Nanobody mutations at a proline-bearing loop of SitA

A proline in a surface loop is the landmark of this site on SitA, the periplasmic binding protein of an iron/manganese transport system in Enterobacterales. Beside it lie a helix and a glycine-rich stretch. All structures here are models, and every effect on binding comes from calculation rather than measurement.

Target sequence: MPILIKPRLPKPLPPLRKQIAELPENQRWMVTSEGAFSYLARDLGLKELYLWPINADQQGTPQQVRKVVDMVKKNHIPAVFSESTISDKPARQVARETGAHYGGVLYVDSLSTENGPVPTYIDLLKVTTSTLVQGIKAGKREK

Starting nanobody: EVQLVESGGGLVQAGGSLRLSCVASGIIIEDHLLAWYRQPPGNERDWVATILEERIRYADSVKGRFTVSRDNAKNTLYLQMNSLEPEDTATYYCWDMNLHIWGQGTLVTVSS

Co-folded model of the target and the binder:
Amino acid sequence: MPILIKPRLPKPLPPLRKQIAELPENQRWMVTSEGAFSYLARDLGLKELYLWPINADQQGTPQQVRKVVDMVKKNHIPAVFSESTISDKPARQVARETGAHYGGVLYVDSLSTENGPVPTYIDLLKVTTSTLVQGIKAGKREK
Amino acid sequence: EVQLVESGGGLVQAGGSLRLSCVASGIIIEDHLLAWYRQPPGNERDWVATILEERIRYADSVKGRFTVSRDNAKNTLYLQMNSLEPEDTATYYCWDMNLHIWGQGTLVTVSS
């Protein structure tokens, strides 16, 4: 399992959950390529959808993409996102095929930088929440 | 549609000052993590400074000489560079972490 995902690890700041809760409930989706964010999605109150699970033997197959495309259309999901550690092409393909907004990049390597742009886990949570909220809102405005 | 456009680069003597601008269009940057990076000739891109909300951080090599600010009304990020040294010569890039987009860069040359 990736180091960034552990059971029952630190709760996000209450203001971050509040930002998500300001979205209509049917729009509270975290759609990504790899299922690396399950605990974060739970802690922020987001429904999770991904193309492939962690440790999948195959990644980005037409079958995986079609399943997510169908779900994005069925649920009128406003935005999809990619991860900093893998190709953004599958998420952008889902956006193109569904009309959903491509909302940006979610970062999995929050604790790797001492003298870099995101020095704390809390800063990473703030950036991730801002990306999610703004992407979802932009997806609603485009419709 | 979404763009970051840097400007303000140029040739300056050691000890001089420059102010760089990064104008964003197609997005509102107020809540975003924004950063300045620089790429010295023949080298990799180095982190210079970051702003997130009210928190500003600087690389040790520029601390005390460079100042980041943001003007939300103009959707613009600034880098005020003082006491410039030849080692500051680089192409300076603006980066938006939330969207993972870069500007085209602006060249700063510091002569001795």

Numbering is sequential along each chain, not an antibody scheme. Initially, binder W47, T50 and W95 surround that proline, target P117. CDR1 and CDR2 meet the helix, while CDR3 lies between the helix and target residues 103 to 107. Each mutant is built on and compared with the incumbent, the best design so far.

L99F, in CDR3, raises predicted affinity and becomes the incumbent. Leucine only grazes target G103, G104 and V105, whereas phenylalanine rests against Y102, G103 and G104. Glycines leave their backbone accessible, and the larger side chain probably covers it better.

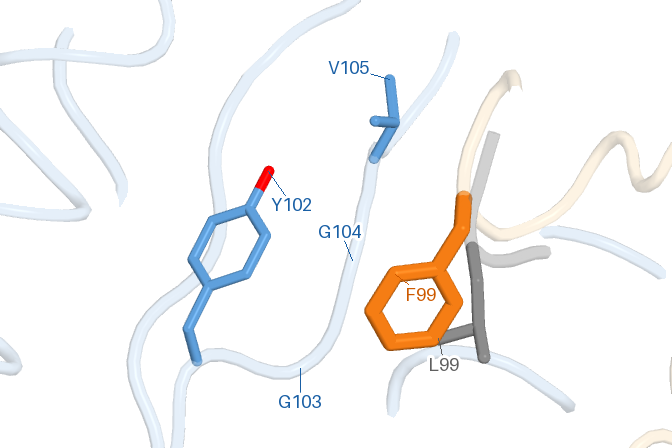
L99F beside target Y102, G103, G104 and V105, with the old side chain gray, the new one orange and target residues blue. These views use one predicted model apiece and draw its polar contacts as dashes; the text follows the consensus of the predictions, so the two can differ.

With E53L, in CDR2, predicted affinity is lower. The glutamate is only marginally in contact with target K126 here, though they form a salt bridge in the starting model. Leucine finds no lasting partner, and losing the charge attraction may be the cost.

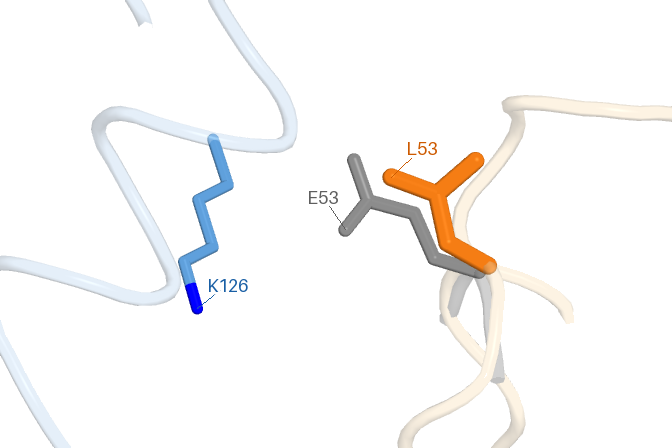
E53L near target K126.

F99M/H100N is predicted to be helpful, and both CDR3 mutations carry forward. Methionine keeps the packing on target Y102, G103 and G104, so an aromatic ring seems unnecessary. Asparagine settles against target V105, where histidine only brushed V105 and Y107. Neither mutation can be credited separately.

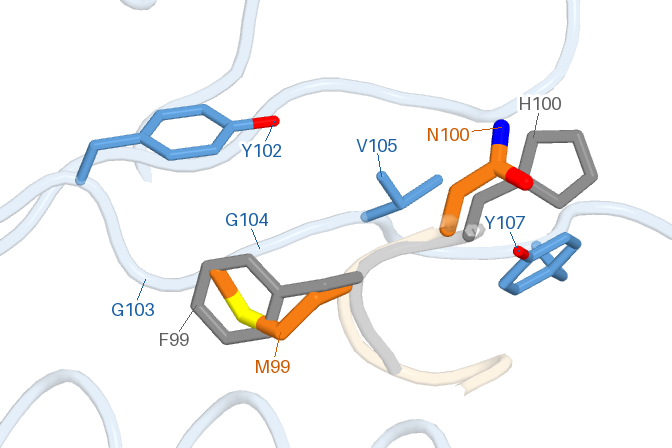
F99M/H100N with target Y102, G103, G104, V105 and Y107.

For E53D/M99L, predicted affinity falls. The shorter aspartate gives up the salt bridge that E53 makes to target K126 in this incumbent. Leucine again merely skims the target's glycines, and binder N100 loses its packing on target V105. Both mutations shorten a side chain's reach, and either could be responsible.

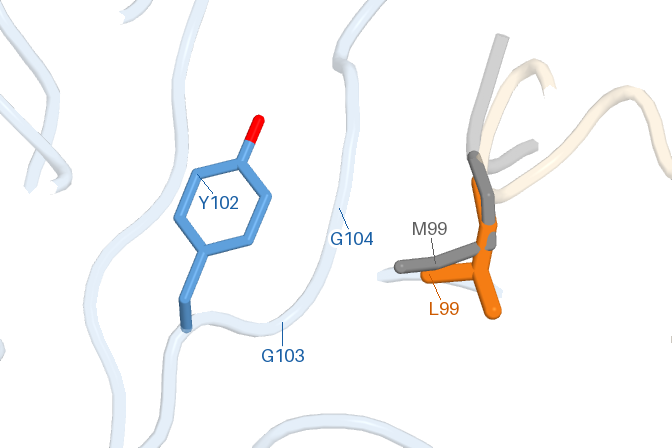
M99L beside target Y102, G103 and G104.

N98Q, in CDR3, is predicted to be very harmful. Asparagine pairs its backbone with target V105 and hydrogen bonds to T131 and the V127 backbone on the helix. Glutamine keeps the V105 and T131 bonds but drops the one to V127. Binder D31 and E53 also lose their bonds to the helix, and new contacts elsewhere do not compensate. The extra methylene seems to shift the whole fit.

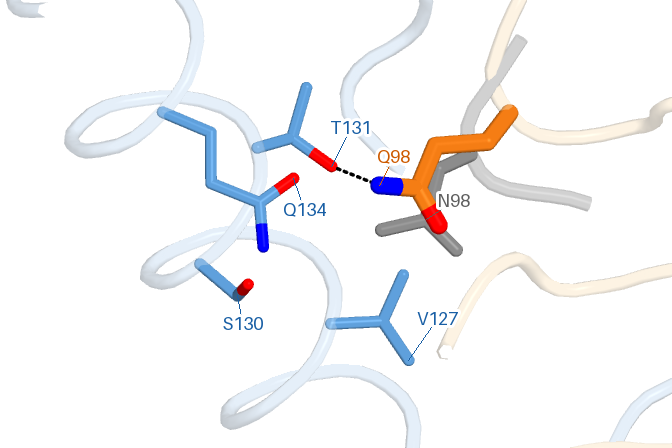
N98Q among target V127, S130, T131 and Q134.

L52I, in CDR2, leaves predicted affinity about unchanged, so the incumbent stays. Leucine lies against target D123 and V127, while isoleucine only brushes K126 and V127. That packing apparently contributes little.

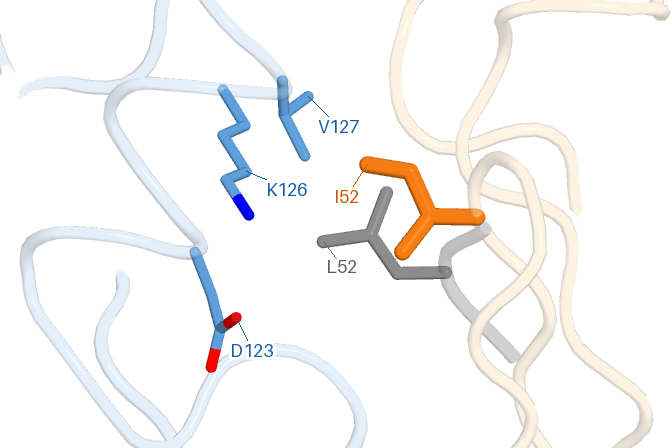
L52I near target D123, K126 and V127.

I28V/L52I comes out with lower predicted affinity. In CDR1, residue 28 goes from grazing target Q134 to making a backbone hydrogen bond with it, and I52 touches target D123. However, binder R57 loses its bond to the target E114 backbone, and binder M99 slips off target Y102. Since L52I alone is neutral, I suspect I28V or the combination.

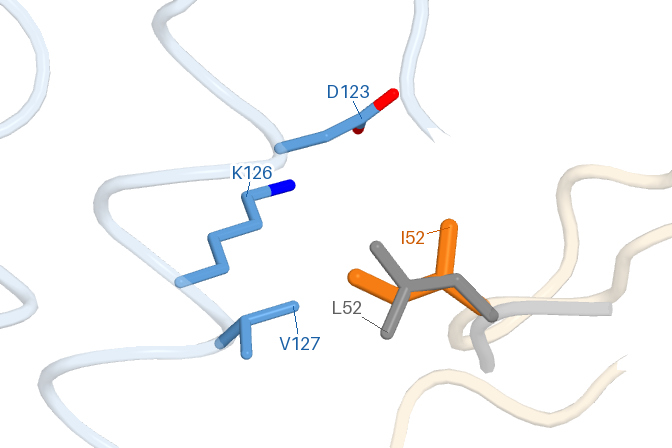
L52I with target D123, K126 and V127.

Under N98S, predicted affinity is much lower, and the model cannot place the nanobody reliably. Serine is polar too, but probably too short to reproduce asparagine's bonds to target T131 and the V127 backbone.

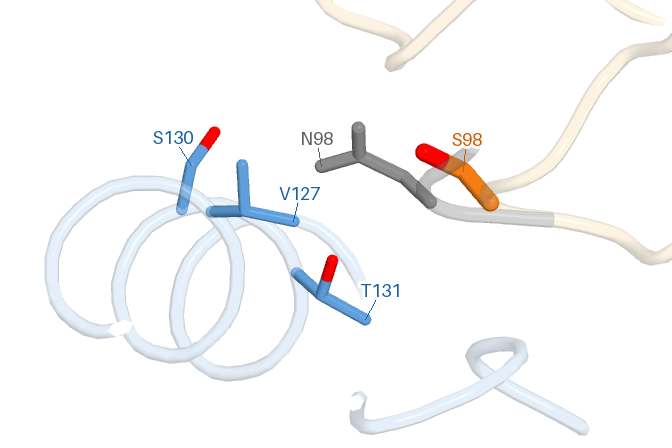
N98S beside target V127, S130 and T131.

D31H, in CDR1, gives much higher predicted affinity and becomes the incumbent. The backbone hydrogen bond to target S130 remains, and the imidazole adds packing on Q134. A flat, polar ring plausibly suits that glutamine, and removing a negative charge may help too. The gain comes despite binder H32 losing its hydrogen bond to target Q134 and binder L52 loosening from the helix.

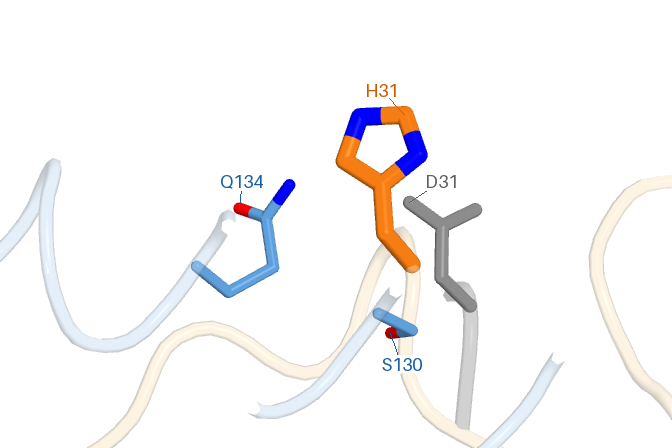
D31H next to target S130 and Q134.

R57Q/N98L is predicted to be severely harmful, leaving no dependable model of the complex. In the incumbent, CDR2's R57 lies on target P119 and bonds to the E114 and G116 backbone, while binder N98 bonds to target S130 and T131. Glutamine lacks arginine's reach, and leucine's side chain cannot hydrogen bond. Either loss might suffice.

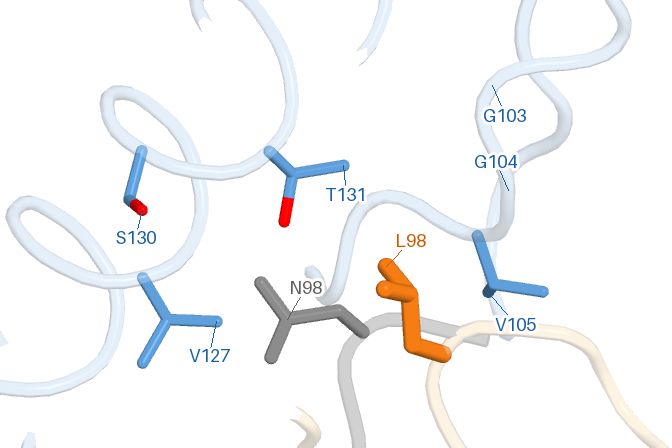
N98L among target G103, G104, V105, V127, S130 and T131.

I28L/L52T is predicted to be harmless but no improvement, so it is not kept. The original side chains only skim the target, residue 28 at R141 and residue 52 at K126 and V127, and neither replacement holds a contact. Binder N100 regains packing on target V105. Both mutated positions look peripheral.

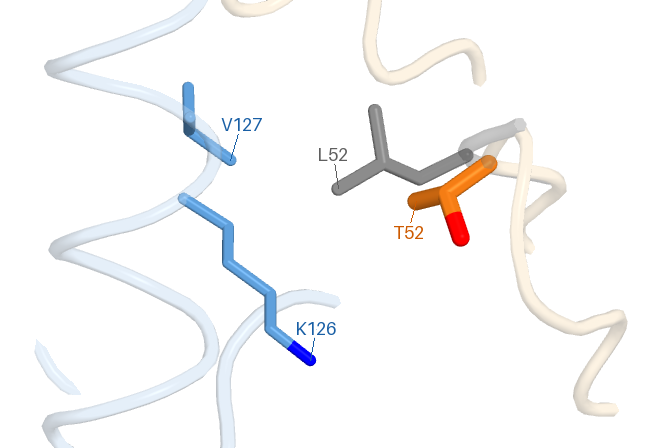
L52T near target K126 and V127.

W95L, in CDR3, sharply lowers predicted affinity, and the binding arrangement becomes uncertain. Tryptophan packs against target P117, and aromatic faces are good partners for proline rings. Leucine presumably offers too little surface to replace it.

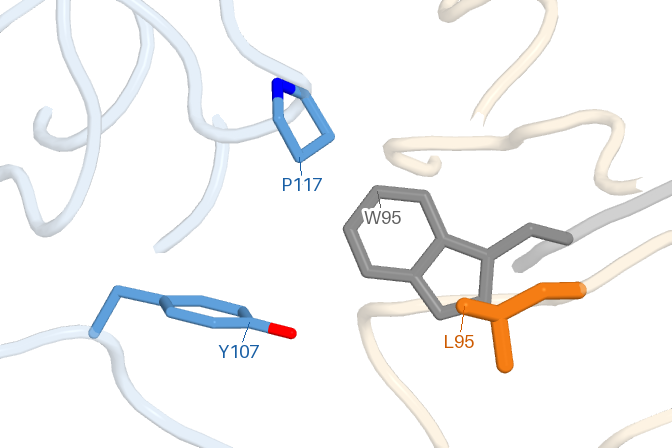
W95L with target Y107 and P117.

With L52V/N98W, predicted affinity is far lower, and no trustworthy complex emerges. Residue 52 has only glancing contact with target K126 and V127 and tolerates other replacements. The likelier cause is tryptophan crowding the spot where binder N98 bonds to target S130 and T131.

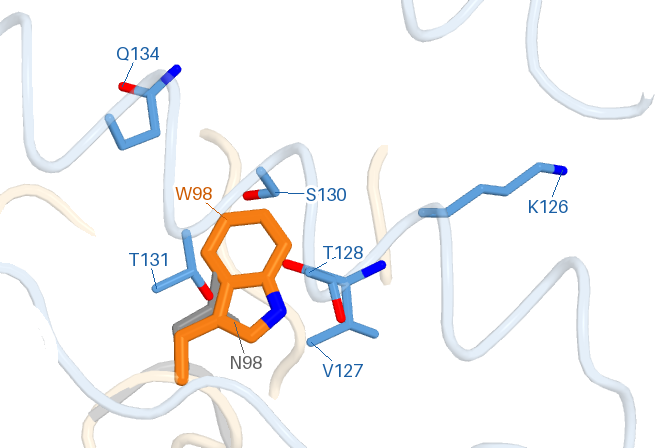
N98W, laid onto the earlier design's pose, with target K126, V127, T128, S130, T131 and Q134.

L52W/R57Y is predicted to do substantial harm. Tryptophan turns a glancing contact into packing on target K126 and V127. Tyrosine still covers target P119, but arginine's bonds to the E114 and G116 backbone are gone. Binder T50 and N100 gain contacts, yet binder H31 and N98 both lose their bonds to target S130. Extra packing apparently cannot repay those hydrogen bonds, though the blame cannot be divided between the mutations.

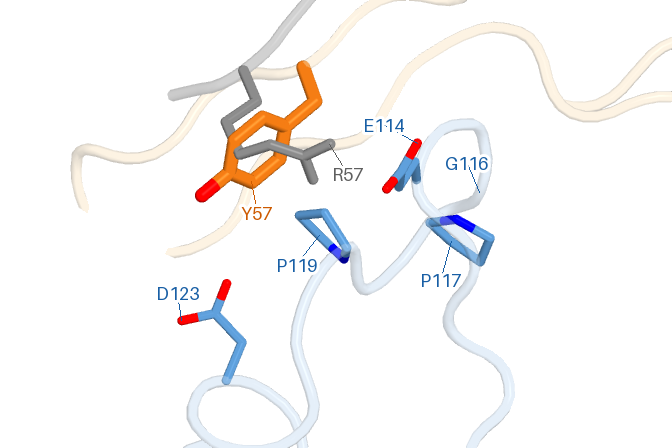
R57Y beside target E114, G116, P117, P119 and D123.

For N98W/M99T, predicted affinity is much lower, with no reliable placement on SitA. Tryptophan removes the amide that bonds to target S130 and T131, and threonine is probably too short to cover target Y102, G103 and G104 as methionine does.

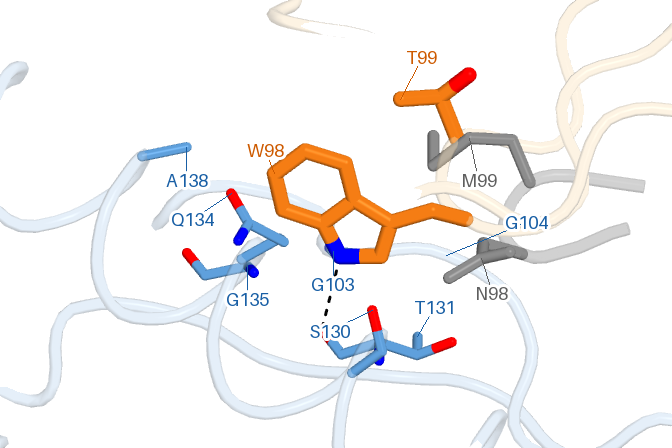
N98W/M99T with target G103, G104, S130, T131, Q134, G135 and A138.

M99K brings a large drop in predicted affinity, and the model settles on no convincing complex. Lysine is about as long as methionine, so reach alone seems insufficient. Holding a charge against target Y102, G103 and G104 would probably cost it favorable interactions with water.

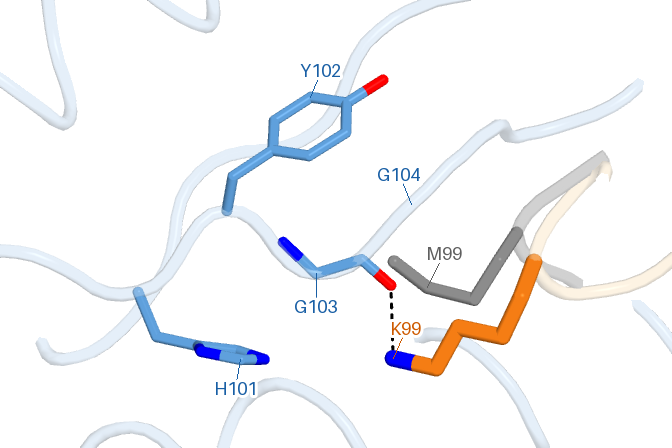
M99K near target H101, Y102, G103 and G104.

N98R is predicted to be strongly harmful. Arginine keeps the backbone pairing with target V105, bonds to the G103 backbone and packs on T131 and Q134, but loses asparagine's bonds to S130 and T131. Despite some gains elsewhere, binder H31 lets go of target S130, binder W95 of target P117, and binder M97 of target V118. The long side chain appears to fit only by displacing other anchors.

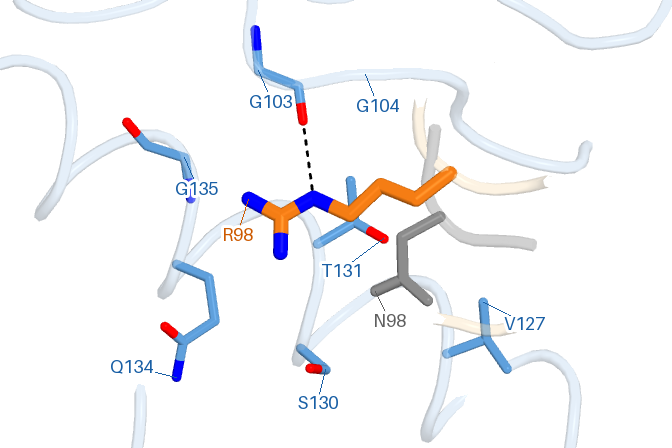
N98R among target G103, G104, V127, S130, T131, Q134 and G135.

The best design overall is D31H/L99M/H100N relative to the start, with much higher predicted affinity and a confidently modelled interface.

Final nanobody: EVQLVESGGGLVQAGGSLRLSCVASGIIIEHHLLAWYRQPPGNERDWVATILEERIRYADSVKGRFTVSRDNAKNTLYLQMNSLEPEDTATYYCWDMNMNIWGQGTLVTVSS

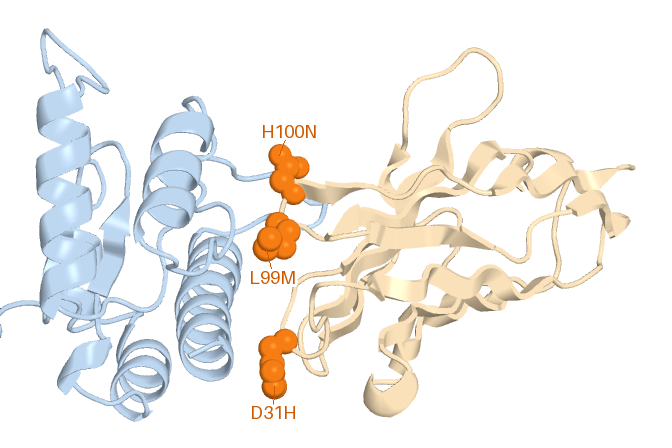
The final complex, with SitA pale blue, the nanobody pale orange and side chains that differ from the start as orange spheres.

The predictions favor asparagine at binder position 98, bridging the target's V105 backbone and its helix at S130 and T131. Every mutant that replaces it fares far worse. They also favor tryptophan at 95 against target P117, histidine at 31 against target Q134, and an uncharged side chain with good reach at 99, methionine or phenylalanine, over target Y102 to G104.

Arginine at binder 57 looks worth keeping for its bonds to the target loop's backbone, although it is never changed alone, and glutamate at 53 is preferred to leucine near target K126. Binder L33, W47, T50 and M97 line the interface but are untested, and N100 arrives only alongside M99. Position 52 accepts some modest substitutions without benefit. Avoid resizing residue 98, shrinking 95, putting lysine at 99, or trading well-placed hydrogen bonds for bulk.